The target is the UPF0270 protein VCM66_2532 from Vibrio cholerae serotype O1.

Target sequence: MIIPWQEIAPETLDNLIREFVLREGTDYGDIEVSLDEKIAQVRTQLQSGQAVIVYSELHETVDIKCHPF

Starting binder sequence: PSEIELMAMKHKALLKQTRRLLEDEANPNPREARRILRELERMERRVPFLKASARARAKMSDELELSIIYVRVVIKELEKRKAELAGGPPNQ

Here is the predicted structure of the unmutated complex.
Amino acid sequence: MIIPWQEIAPETLDNLIREFVLREGTDYGDIEVSLDEKIAQVRTQLQSGQAVIVYSELHETVDIKCHPF
Amino acid sequence: PSEIELMAMKHKALLKQTRRLLEDEANPNPREARRILRELERMERRVPFLKASARARAKMSDELELSIIYVRVVIKELEKRKAELAGGPPNQ
Repeated sequence: MIIPWQEIAPETLDNLIREFVLREGTDYGDIEVSLDEKIAQVRTQLQSGQAVIVYSELHETVDIKCHPF
Repeated sequence: PSEIELMAMKHKALLKQTRRLLEDEANPNPREARRILRELERMERRVPFLKASARARAKMSDELELSIIYVRVVIKELEKRKAELAGGPPNQ
């Protein structure tokens, strides 16, 4: 289920974005974009509506779904 | 089992109940979802008093915050379904 990112406390949202970027950005070998740049891209996509935060009660996890670019 | 482990078990049980409420499309029950919300909020207020590491308490607090926001979305959805089921015209 999609939850409104605007209702998430700023500190909690920062933690979620950081964990997401670290989880998705720990790929091997090809990273030229900094952690801070990836975090800023996710924030921009949330603000534009290109990304959403999804709560999965089955997995008890939060995920961030982005449009591919 | 530790206090924080018991809270984690209760948290998971409340999420299962929430999923069951969503799955019952014929009988939307926003009142029961509000009861779940009150339990989650009570649990969140108790986290600072648990015997656990600061890291474990912070993780539980974040998980409860996200669950609270999720259940609020579920309540709105169940209210919408209940209104739709009640709003049909007679003889149509």

All structures, and all gains, losses and ties in binding, are computed rather than measured.

## Mutant 1: L22W

L22W, in the binder's first helix, probably lowers predicted affinity. Tryptophan rests against target M1 as leucine did, and this helix gains contacts with target E57 and E60. However, binder Y70 loses its contact with target I3 and its hydrogen bond to E57, suggesting that the bulky ring unsettles nearby packing. The starting design stays.

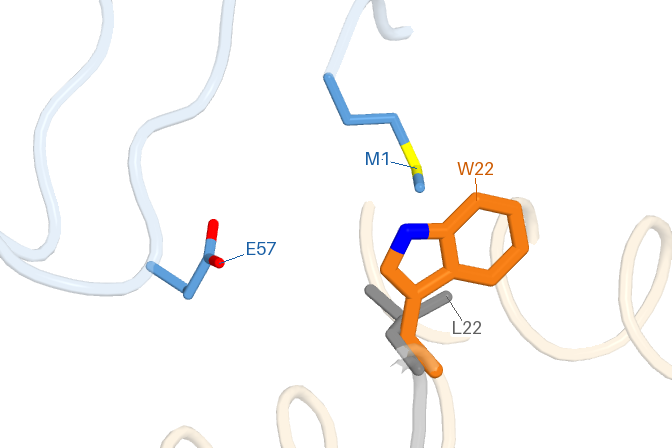
L22W beside target M1 and E57, with the old side chain gray, the new one orange and target residues blue. The close-ups each come from a single predicted structure, whose polar contacts are dashed; only those that persist from model to model count as bonds in the text.

## Mutant 2: R34K, I69V and Y70H

Together, R34K, I69V and Y70H are predicted to improve binding. On the binder's third helix, the smaller V69 keeps target P4, E7 and I8 and adds I3. H70 still meets target M1, Y55 and E57, but loses I3 and the hydrogen bond to E57. Position 34, on the second helix, has no steady target contact either way. Valine may fit better, though no mutation can be credited alone. All three carry forward.

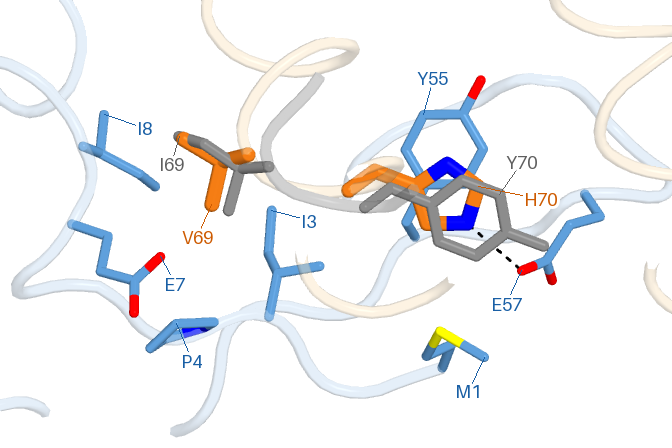
Y70H and I69V with target M1, I3, P4, E7, I8, Y55 and E57.

## Mutant 3: R19V and S67L

R19V with S67L leaves predicted affinity about level with the best design so far. The shorter V19 retains target E57 but gives up L58, while L67 lies against target Y55, where serine had no lasting contact. Added and lost packing may cancel, and neither mutation is kept.

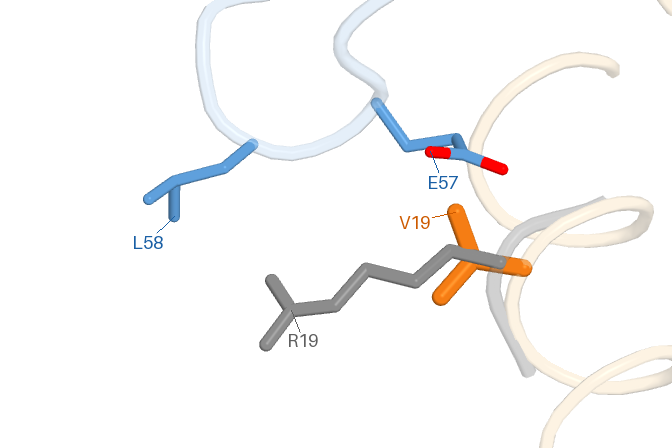
R19V with target E57 and L58.

## Mutant 4: K16H

K16H makes little difference to the modelled interaction. On the first helix, lysine only grazes target E60, whereas histidine hydrogen-bonds to it. Meanwhile, binder R19 and H70 lose their packing against target E57, which may offset the new bond. K16 stays.

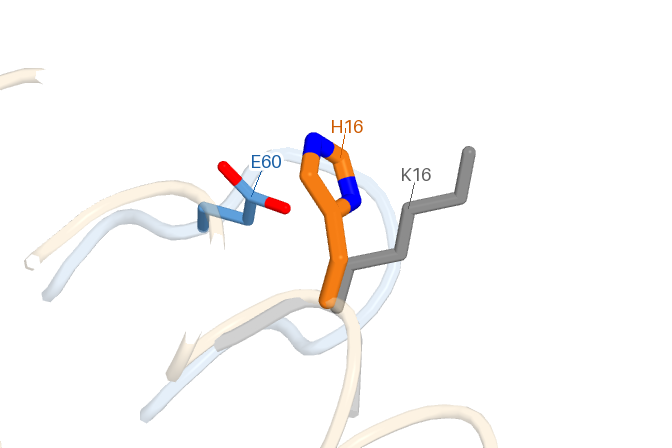
K16H with target E60.

## Mutant 5: K76H

With K76H, predicted affinity decreases. The third-helix lysine brushes target E7, while histidine has no stable target contact. Being shorter and mostly uncharged, histidine plausibly forfeits an attraction to that glutamate, since opposite charges attract even without close packing. The mutation is dropped.

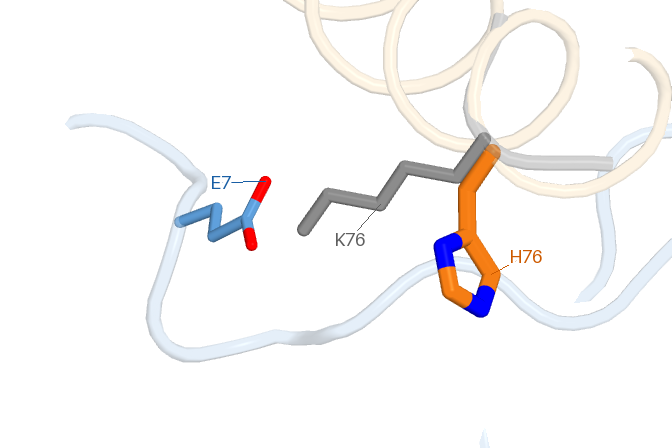
K76H with target E7.

## Mutant 6: E65F and V73D

E65F and V73D bring a large predicted loss and are not kept. Beforehand, binder E65 hydrogen-bonds to the backbone of target A9 and touches A9 and T12, while V73 sits against target M1 and I3. The mutant cannot be placed reliably, so its contacts are unknown. Either mutation could be costly: phenylalanine's side chain cannot make that bond, and aspartate brings charge to a nonpolar patch.

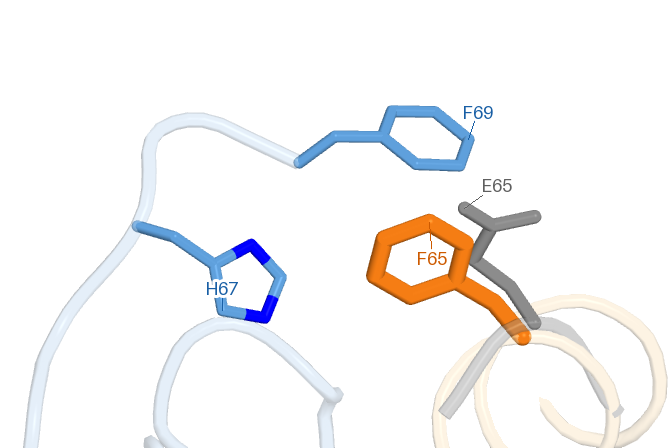
E65F with target H67 and F69, the previous binder overlaid on the new pose.

## Mutant 7: D62Y

The modelled interaction gets much weaker with D62Y. On the third helix, aspartate hydrogen-bonds to T12 and N15 in a target helix. Tyrosine contacts both, plus target L16, but makes neither bond. Binder V69 also loses target P4 and I8, and V73 loses I3, so the large ring may displace the helix. D62 remains.

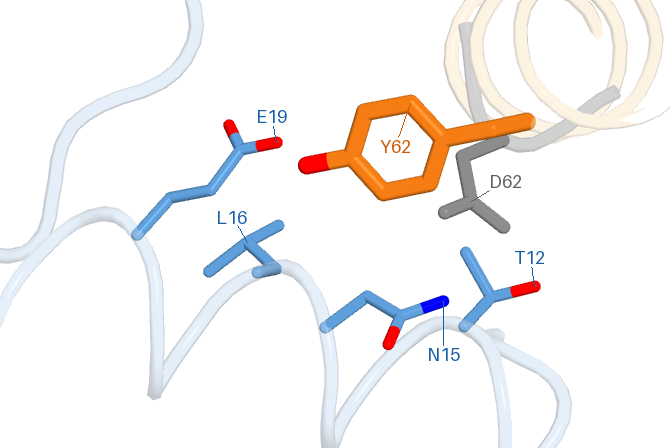
D62Y with target T12, N15, L16 and E19.

## Mutant 8: E65S and V73M

Combining E65S and V73M is predicted to impair binding severely. Serine loses the bond to target A9 and only skims T12, while methionine meets target P4 instead of M1 and I3. Binder L66 and V69 lose packing too. A new salt bridge from binder K59 to target E19 apparently cannot compensate for this disruption, and both mutations are discarded.

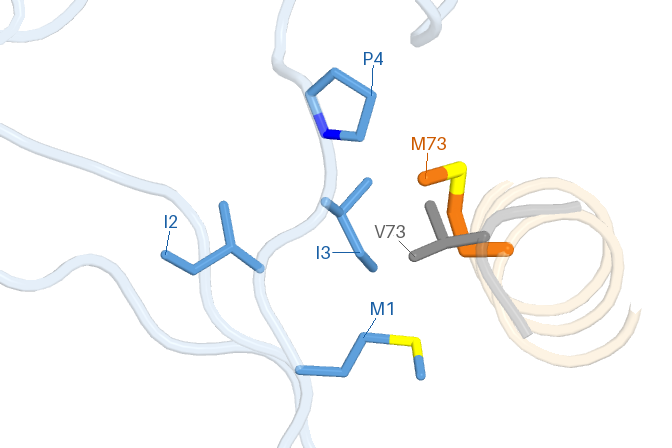
V73M with target M1, I2, I3 and P4.

## Mutant 9: L22K and D62H

The L22K and D62H mutant is inferior by the score and is set aside. K22 adds a salt bridge to target E57, as binder K76 does to E7. However, H62 keeps the hydrogen bond to target T12 without the one to N15, and binder V73 loses target I3. These losses echo D62Y and may outweigh the new charge pairs, though L22K could also contribute.

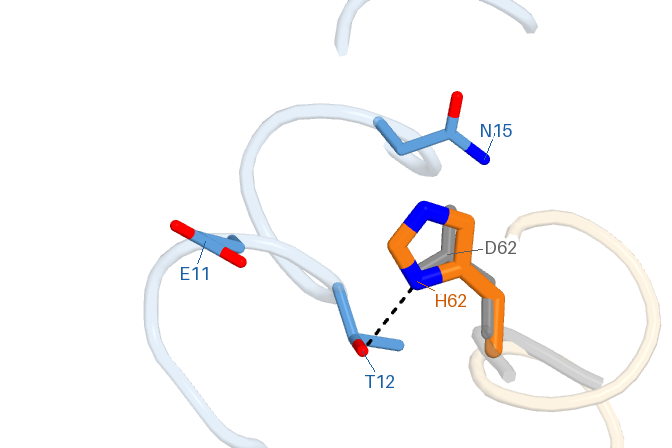
D62H with target E11, T12 and N15.

## Mutant 10: L66Y

Predicted affinity decreases sharply with L66Y. The third-helix leucine nestles against target I8, T12 and V62, a largely nonpolar site that may lack room for a ring tipped with a hydroxyl. The mutant has no dependable pose to confirm this. Leucine is retained.

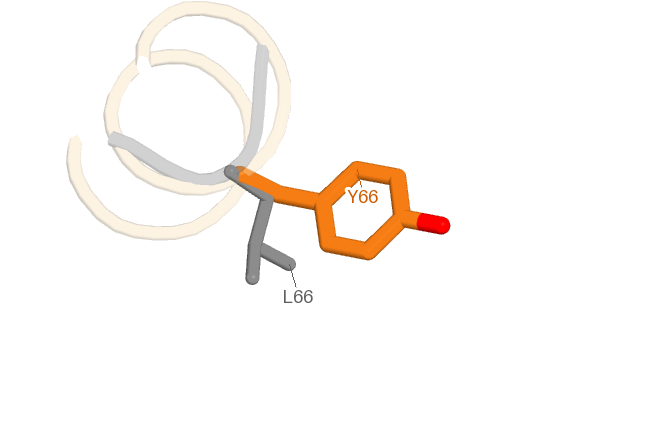
L66Y, with the previous binder overlaid on the new pose and no target residue near enough to draw.

## Mutant 11: H70Y and K76R

H70Y and K76R yield a predicted gain. Restoring tyrosine adds target I3 to the contacts with M1, Y55 and E57. Arginine forms a salt bridge with target E7, which lysine scarcely reached. Broader packing and better charge pairing could both help, but their shares cannot be separated. Both mutations join the best design so far.

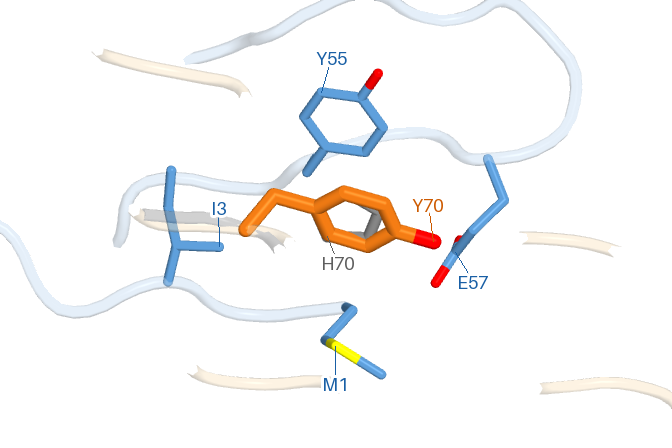
H70Y with target M1, I3, Y55 and E57.

## Mutant 12: E65N

E65N makes the modelled interaction slightly stronger and carries forward. Asparagine preserves the hydrogen bond to the backbone of target A9 and the packing against A9 and T12. Elsewhere, binder R72 gains a salt bridge to target E7, while Y70 loses I3. Shedding a negative charge near an acidic target, with the bond intact, may explain the small benefit.

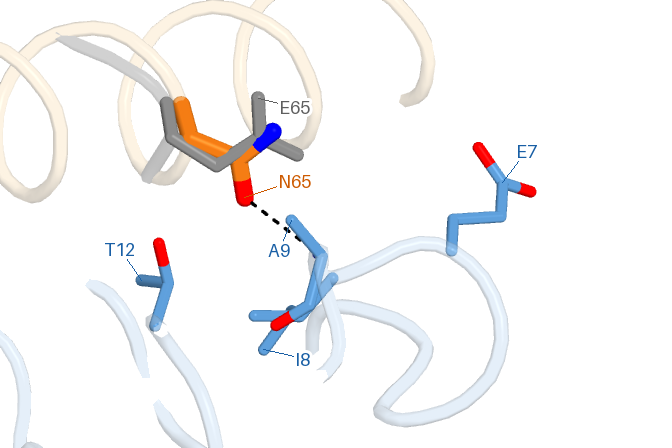
E65N with target E7, I8, A9 and T12.

## Mutant 13: D62A, V69R and R76E

The combination of D62A, V69R and R76E is far inferior by the score, and none is adopted. No trustworthy pose emerges, but the former contacts suggest reasons. Alanine cannot reproduce the hydrogen bonds to target T12 and N15, arginine brings bulk and charge to valine's mostly nonpolar site, and glutamate could repel target E7.

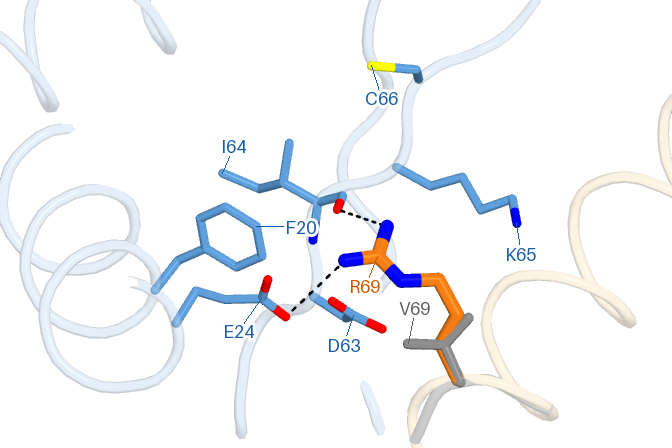
V69R with target F20, E24 and D63 through C66, the previous binder overlaid on the new pose.

## Mutant 14: L22V, N65T and Y70H

L22V, N65T and Y70H together are predicted to impair binding. V22 trades target M1 for E57, and T65 keeps target T12 but loses A9 and its backbone bond. H70 gains a hydrogen bond to target E57, while binder R72 loses its salt bridge. Histidine at 70 has now appeared in both a gain and a loss, so its own effect is unclear. All three are dropped.

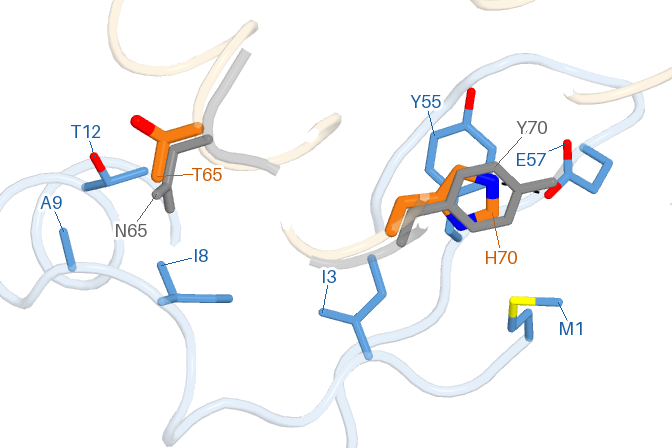
Y70H and N65T with target M1, I3, I8, A9, T12, Y55 and E57.

## Mutant 15: L22I, E23K and Y70F

Predicted affinity is essentially unchanged by L22I, E23K and Y70F, which are not retained. I22 makes only glancing contact with target M1 and E57, and position 23 has no steady partner before or after. F70 keeps target M1, Y55 and E57 and adds I3. This suggests that the ring matters more than tyrosine's hydroxyl, although opposing effects could be hidden.

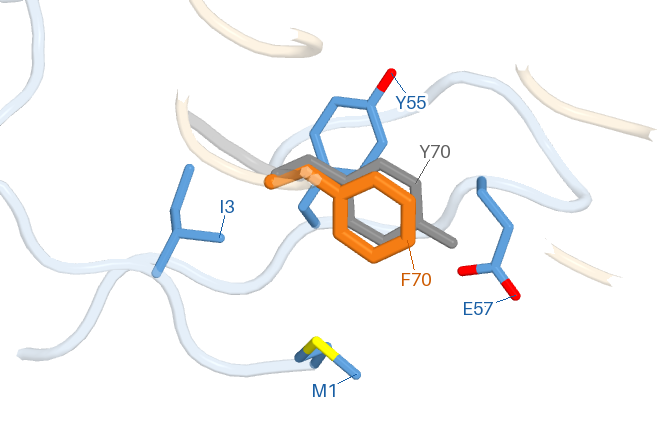
Y70F with target M1, I3, Y55 and E57.

## The final design

Mutant 12 ranks best overall, with a confidently modelled interface and much higher predicted affinity than the start. It carries R34K, E65N, I69V and K76R, with position 70 back to tyrosine.

Final binder sequence: PSEIELMAMKHKALLKQTRRLLEDEANPNPREAKRILRELERMERRVPFLKASARARAKMSDELNLSIVYVRVVIRELEKRKAELAGGPPNQ

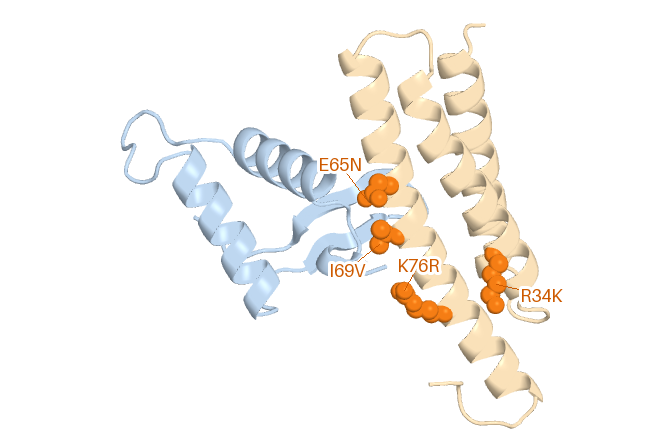
The final complex, with the target pale blue, the binder pale orange and side chains that differ from the start as orange spheres.

## What this target wants

The predictions favor an interface carried by the binder's third helix, with modestly sized nonpolar side chains at its center. These are L66 against target I8, T12 and V62, V69 against I3, P4, E7 and I8, and V73 against M1, I3 and P4. An aromatic ring at binder position 70 covers target M1, Y55 and E57. Binder L15, R19, L22 and V74 add supporting contacts.

Around this center, the favored side chains are polar: aspartate at 62 to hydrogen-bond with target T12 and N15, asparagine at 65 to bond with the backbone of target A9, and arginines at 72 and 76 to pair with target E7.

The predictions argue most directly against tyrosine at binder positions 62 or 66 and histidine at 76, and tentatively against tryptophan at 22. Combined mutations also caution against charge at 69 or 73, methionine at 73, an acidic residue at 76, and losing the backbone bond made by 65. Extra contacts elsewhere appear to be a poor trade when the central packing and its flanking hydrogen bonds are disturbed.